Client: My target is a JAB domain-containing protein from Alphaproteobacteria: MQDEYLLWRDPAPGPYVPIGSVLRLPPTAISATRELLQREGRRESCVFWYGERDGDTALVRSVRAPTQRSMPGNYHVEPDAISEMVRDLPEGWKPLAQIHSHPGMGTEHSRYDDRMISSRRILSIVFPIYGVPAAPWPQGIGVHEWQNDYWHMLSPGQVHGRLEVIAAPAVDRRDFR

The starting design is a 65-residue minibinder: PYIKFTGKGDPDLAQEFFFKVQYFLNKGLAEDALEMLEFEEEEFKKHPKLYKKFQKLKQKVLAAL

Modelled complex:
């Protein structure tokens, strides 16, 4: 059964159509993200992935937590916190994903989540249980992508096709909080 | 850019906030529910109809502490 707050989203206007793009991430992107999310304890928080795009592939190079306001069921990131967070990014590194945590096991978008994602050209990724590991990657992770005016939650098979863990240098990890 | 929770009178975001507070209350986490209410109270005060609903929910949360 879905969580009560998910009953307030409209259903998808149509199915998600896989687009052939792959976001590659080193294992350190996952561990850095979990550590940064867990620093807020029982409060939702936000992390961004930045890196290089090359055609239909992209590689996460940097994992960053902006200055933000965290609470048990929400988070807020102001535009100038994003500006501050990206000021020292290497030229050519682009936003690839916006990550946030949820209190429980549910990783669907709420209507609030639909409005909180900074760009429709990036992935929105939700970690359950405030970022505490509960299953092998990527089980239990909510991956969302904008298509046809809607944030689609990808099925497990679609997630396997969209995210790829690869051997790569450790991510540049920054915490601006 | 991110939208403040009740900025520009977005009633869907206000309704979502109330359901999240109720979610914590239903889980027996009244202190977490109260923390959320206190975080947003000043913003809700700017919207009298929403603030009336907010205050009813806040009383319910306070009674459950």
């Amino acid at each position: 059964m879905q969580d009560e707050y998910l009953l307030w989203r409209d259903p998808a206007p149509g199915p998600y159509v896989p687009i052939g793009s792959v976001l590659r991430l080193p294992p350190t992107a996952i561990s850095a993200t979990r550590e940064l999310l867990q620093r807020e304890g029982r409060r939702e928080s936000c992390v961004f992935w930045y890196g290089e795009r090359d055609g239909d592939t992209a590689l996460v190079r940097s994992v960053r937590a902006p200055t933000q306001r965290s609470m048990p069921g929400n988070y807020h990131v102001e535009p100038d916190a994003i500006s501050e967070m990206v000021r020292d990014l290497p030229e050519g590194w682009k936003p690839l994903a916006q990550i946030h945590s949820h209190p429980g096991m549910g990783t669907e978008h709420s209507r609030y989540d639909d409005r909180m994602i900074s760009s429709r050209r990036i992935l929105s990724i939700v970690f359950p249980i405030y970022g505490v590991p509960a299953a092998p990657w990527p089980q239990g992770i909510g991956v969302h992508e904008w298509q046809n005016d809607y944030w689609h939650m990808l099925s497990p098979g679609q997630v396997h096709g969209r995210l790829e863990v690869i051997a790569a240098p450790a991510v540049d990890r920054r915490d601006f909080r | 850019p991110y939208i403040k929770f009740t900025g520009k009178g977005d009633p869907d975001l206000a309704q979502e906030f109330f359901f999240k507070v109720q979610y914590f209350l239903n889980k027996g986490l009244a202190e977490d529910a109260l923390e959320m209410l206190e975080f947003e109270e000043e913003e809700f005060k700017k919207h009298p109809k929403l603030y009336k609903k907010f205050q009813k929910l806040k009383q319910k949360v306070l009674a459950a502490l």

How does it sit?

Consultant: All structures and outcomes here are computed predictions, not measurements. On binder helix 1, Leu13 and Glu16 meet the target around Arg111, Lys20 hydrogen-bonds to target Gly73 and Asn74, and Phe24 rests against target Pro72 and Pro103. Helix 2 covers target Met71 and Pro72, while its Asp32 and Glu35 pair with target Arg42 and Arg43.

Client: What do F5Q and L50I do together?

Consultant: The modelled interface improves, and this candidate becomes the parent, the design that further replacements build on. The binder shifts: its loop residue 5 moves from target Tyr112 to Met116, and its Tyr2 picks up Tyr112. Position 50, in helix 3, makes no lasting contact either way, though the two effects cannot be separated here.

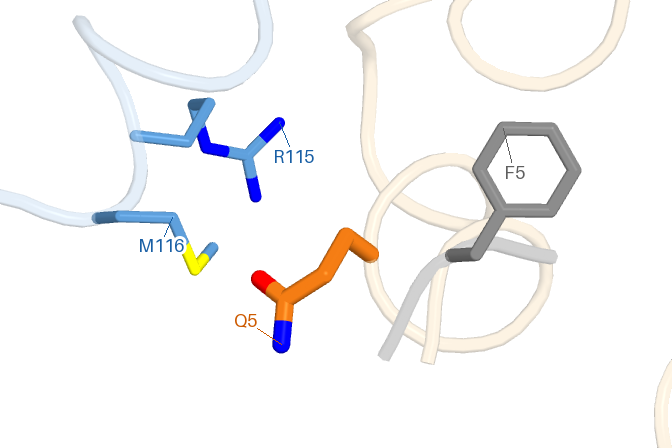
F5Q near target Arg115 and Met116, with the old binder overlaid on the new pose (old side chain gray, new orange, target blue). Throughout, dashed lines are the polar contacts of just the one model drawn; only those that persist from model to model count as bonds in the text.

Client: What about L29W?

Consultant: It is predicted to be harmful. The binder's loop leucine only grazes target Arg42, whereas tryptophan lies against it, so the contacts do not explain the loss.

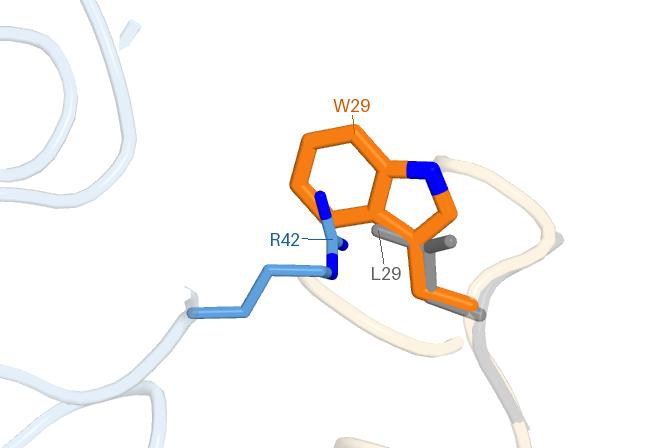
L29W beside target Arg42.

Client: And Y2F?

Consultant: The predicted effect is negative. The binder repositions, and this loop residue leaves target Asn74 and Tyr112 for Phe48 and Gln98. Binder Glu16 also loses its backbone hydrogen bonds. The tyrosine hydroxyl may favor the original, more polar site.

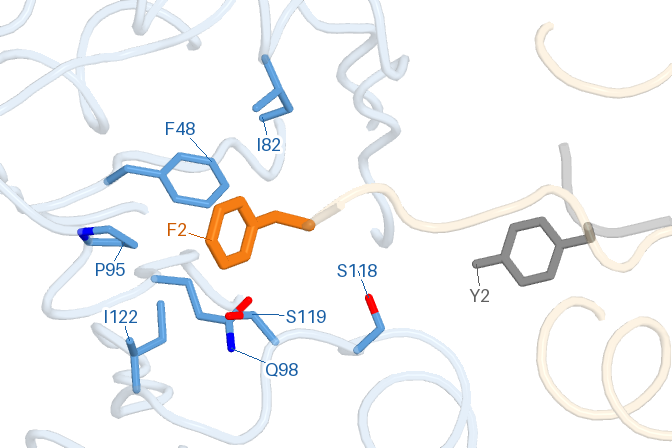
Y2F near target Phe48 and Gln98, with the old binder overlaid on the new pose.

Client: How do Q5F, L13F and E31D fare?

Consultant: The modelled interface deteriorates. In a shifted pose, binder Phe5 reaches target His76 and binder Asp31 gains a salt bridge to target Arg42. However, Phe13 lacks leucine's contact with target Arg111, and binder Glu16 loses its hydrogen bond there. No single replacement can be blamed.

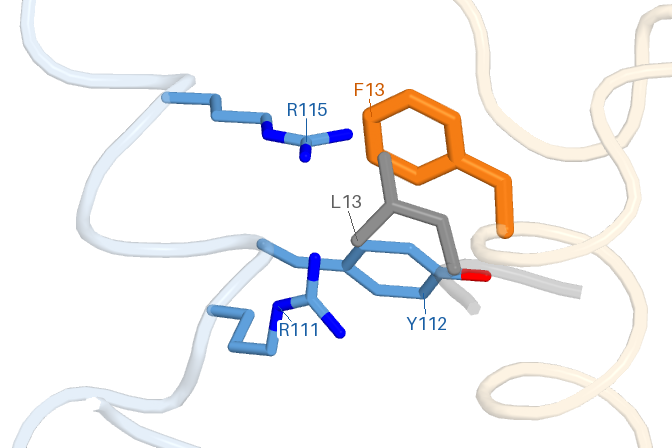
L13F beside target Arg111, Tyr112 and Arg115.

Client: What does E16L do?

Consultant: It is predicted to be very harmful. Binder Glu16 hydrogen-bonds to the backbone of target Arg111 and Tyr112. Leucine touches both but cannot make those bonds, and the pose moves. The carboxylate probably anchors the binder by capping the start of this target helix.

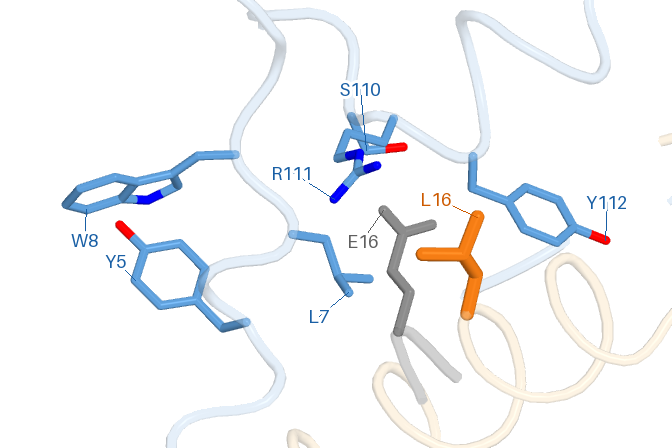
E16L beside target Ser110, Arg111 and Tyr112.

Client: Suppose L13M, E16G and F24Y are combined?

Consultant: The predicted effect is strongly negative, and no reliable placement emerges. All three alter helix 1 contacts. Glycine removes the carboxylate that bonds to the target backbone and tends to loosen helices, making it a plausible contributor.

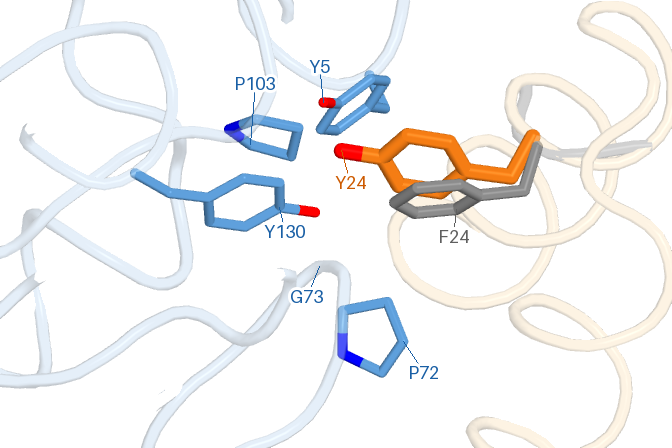
F24Y near target Pro72, Pro103 and Tyr130, with the candidate overlaid on the parent's pose.

Client: What about P1F, K20G and Y23D?

Consultant: The modelled interface deteriorates sharply, leaving the pose uncertain. In the parent, Pro1 touches target His76, Lys20 bonds to target Gly73 and Asn74, and Tyr23 lies against target Asp3 and Tyr5. Losing lysine's bonds or putting an acid near Asp3 could each be costly.

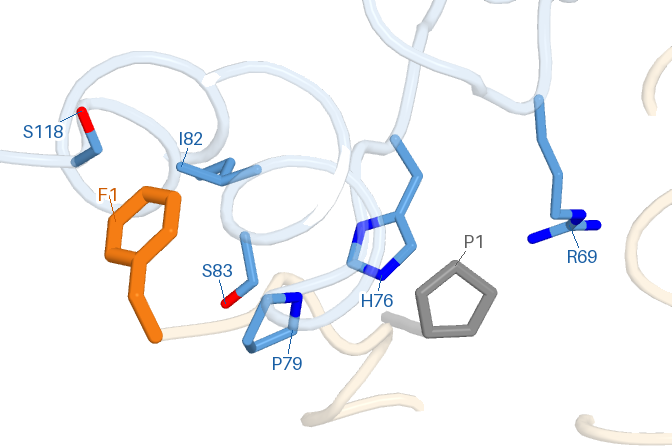
P1F near target His76 and Pro79, with the candidate overlaid on the parent's pose.

Client: And D32M?

Consultant: This is predicted to be very harmful. Methionine keeps helix 2's contact with target Pro72 but loses the salt bridge to target Arg42, and the binder shifts. The negative charge appears to supply something that packing cannot.

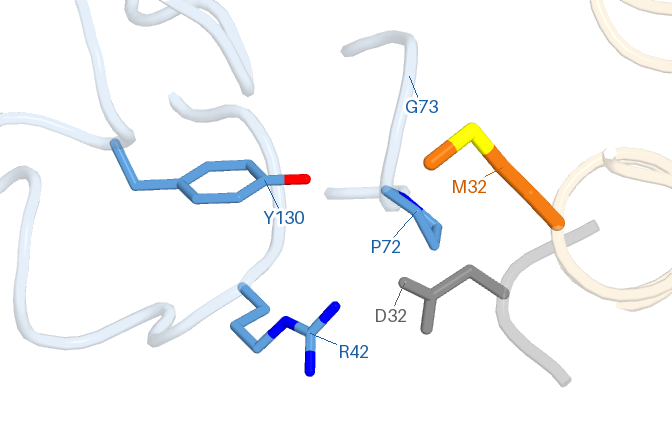
D32M beside target Arg42 and Pro72.

Client: How about Q5K, F19W and K20N?

Consultant: Their predicted effect is strongly negative. Binder Trp19 adds target Trp8 to its contacts, but Lys5 lets go of target Met116. Asn20 keeps the bond to target Gly73 while losing target Asn74 and Tyr5, perhaps because it is shorter than lysine.

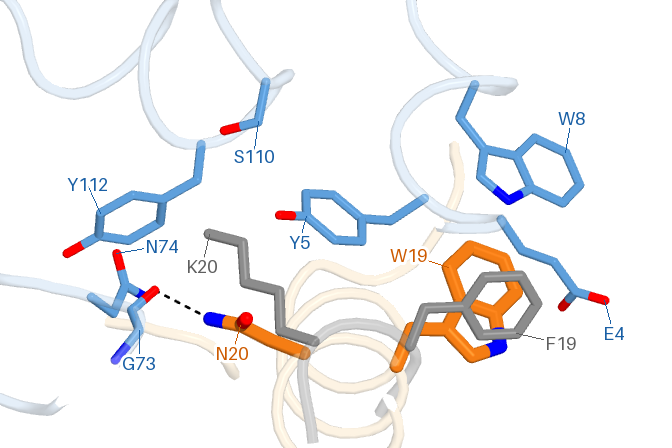
K20N and F19W near target Tyr5, Trp8, Gly73 and Asn74.

Client: What does K20F do alone?

Consultant: The modelled interface deteriorates greatly, with no dependable pose. Lysine lays its chain against target Tyr5 and donates hydrogen bonds to target Gly73 and Asn74. A phenyl ring cannot donate them, which likely explains the loss.

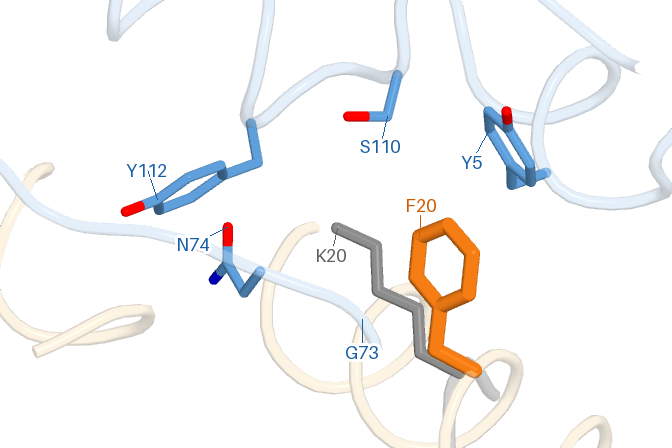
K20F near target Tyr5, Gly73 and Asn74.

Client: And K20L with E40Y?

Consultant: The pair is predicted to be very harmful, and the binder's placement is unresolved. Leucine also lacks lysine's amine, while tyrosine removes the helix 2 charge that pairs with target Arg69 in the parent.

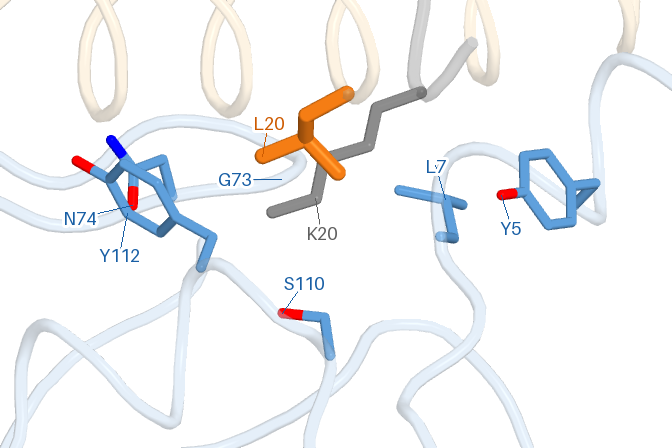
K20L near target Tyr5, Gly73 and Asn74.

Client: What happens with K20N, Y23L and D32A?

Consultant: The predicted effect is strongly negative, with no trustworthy pose to inspect. The candidate gives up the lysine, the ring against target Tyr5 and the acid facing target Arg42. Any of these could contribute.

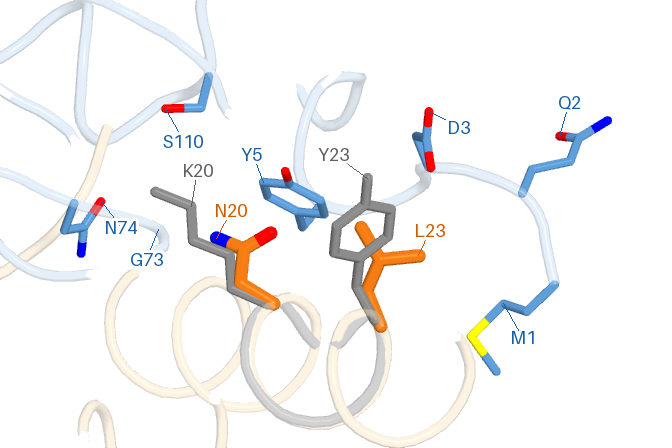
K20N and Y23L near target Asp3, Tyr5 and Gly73, with the candidate overlaid on the parent's pose.

Client: And Q5W, K20N and E35I?

Consultant: The modelled interface deteriorates severely, and no clear pose forms. Besides shortening binder residue 20, this puts bulk where Gln5 meets target Met116 and removes the acid paired with target Arg43. Their individual costs are unknown.

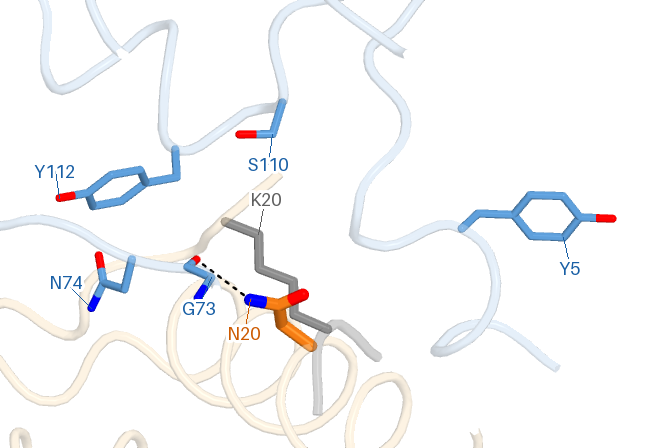
K20N near target Tyr5, Gly73 and Asn74.

Client: What about Y23W?

Consultant: It is predicted to be helpful, and this candidate becomes the parent. This helix 1 position keeps target Asp3 and trades target Tyr5 for Pro103. The broader indole may offer the proline ring a better surface to rest on.

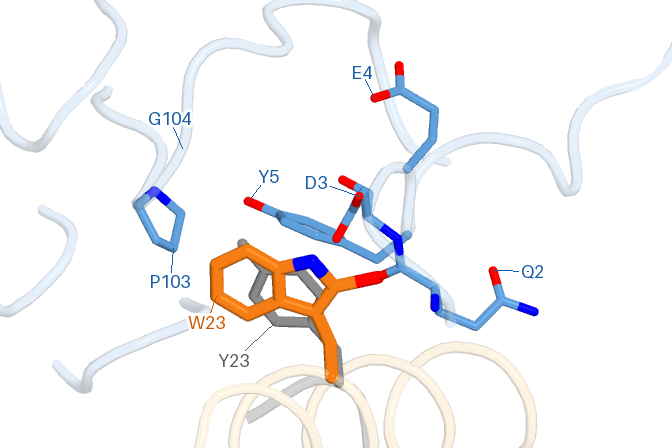
Y23W near target Asp3, Tyr5 and Pro103.

Client: How do Y2F and F24H fare?

Consultant: Their predicted effect is strongly negative. Binder residue 2 again leaves target Asn74 and Tyr112, this time for Pro79. His24 keeps target Pro72 but loses phenylalanine's contacts with Gly73 and Pro103. Since Y2F is unfavorable alone in the earlier parent, histidine need not be the cause.

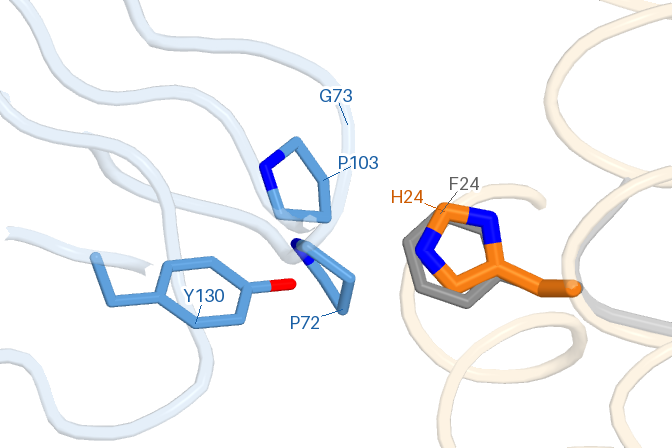
F24H near target Pro72, Gly73, Pro103 and Tyr130.

Client: What about Q15K, F24H and L29W?

Consultant: The modelled interface improves, and all three pass into the parent. Binder Lys15 touches target Trp8, as glutamine does. His24 retains target Pro72 and Pro103 and adds hydrogen bonds to the Pro72 backbone and target Tyr130. Binder Trp29 lies against both Arg42 and Tyr130. His24 and Trp29 may cooperate around that tyrosine, since each appears without the other in a poorer candidate, but their shares are not isolated.

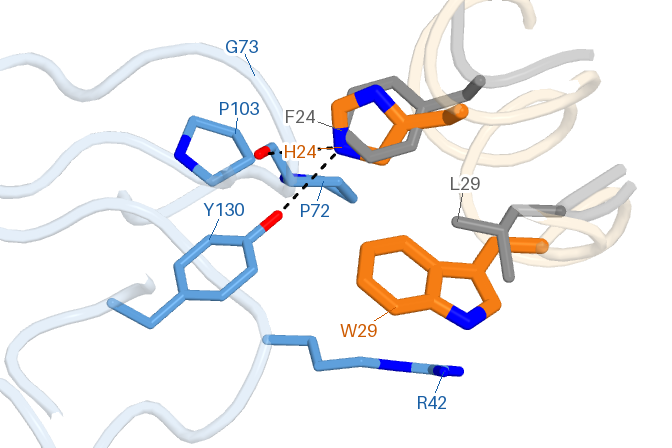
F24H and L29W near target Arg42, Pro72 and Tyr130.

Client: And Q5F on this parent?

Consultant: It is predicted to be very harmful. Binder Gln5 lies against target Tyr112 and Arg115. Phenylalanine instead takes target Asn74 and Tyr112, which binder Tyr2 loses, and in the shifted pose Trp29 leaves target Tyr130. Phe5 and Tyr2 may compete for one site.

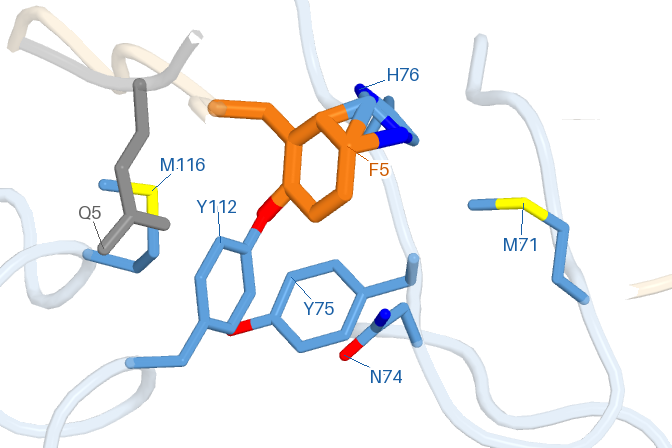
Q5F near target Asn74 and Tyr112, with the old binder overlaid on the new pose.

Client: Which design is best overall?

Consultant: The one carrying F5Q, Q15K, Y23W, F24H, L29W and L50I: PYIKQTGKGDPDLAKEFFFKVQWHLNKGWAEDALEMLEFEEEEFKKHPKIYKKFQKLKQKVLAAL

Its interface is confidently predicted and greatly improved over the start.

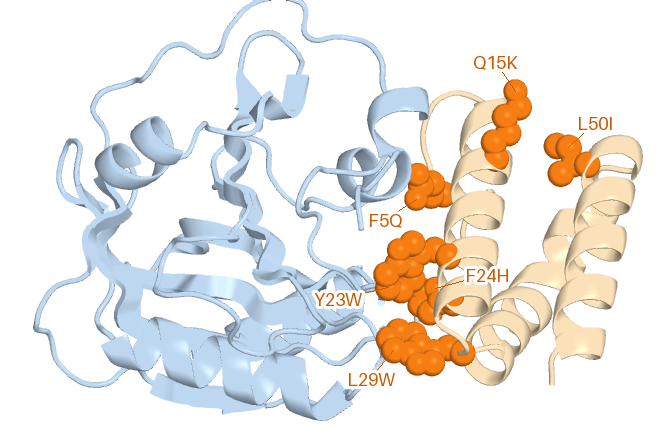
The final complex, with the target pale blue, the binder pale orange and side chains that differ from the start as orange spheres.

Client: What does this target want from a binder?

Consultant: The predictions favor three polar anchors on the binder, each supported by a single replacement: Glu16 for the backbone of target Arg111 and Tyr112, Lys20 for the backbone of target Gly73, and Asp32 for target Arg42.

Around them, they favor Tyr2 and Gln5 beside target Tyr112, and Trp23 against target Pro103. His24 and Trp29 around target Tyr130 are favored as a set with Lys15. Binder Leu13, Phe19, Met36 and Phe39 supply nonpolar packing and Glu35 pairs with target Arg43, though none is varied alone.

The predictions argue against hydrophobic replacements at the anchors and against phenylalanine at binder positions 2 or 5. Added bulk looks useful only where the hydrogen bonds and charge pairing of those anchors stay in place.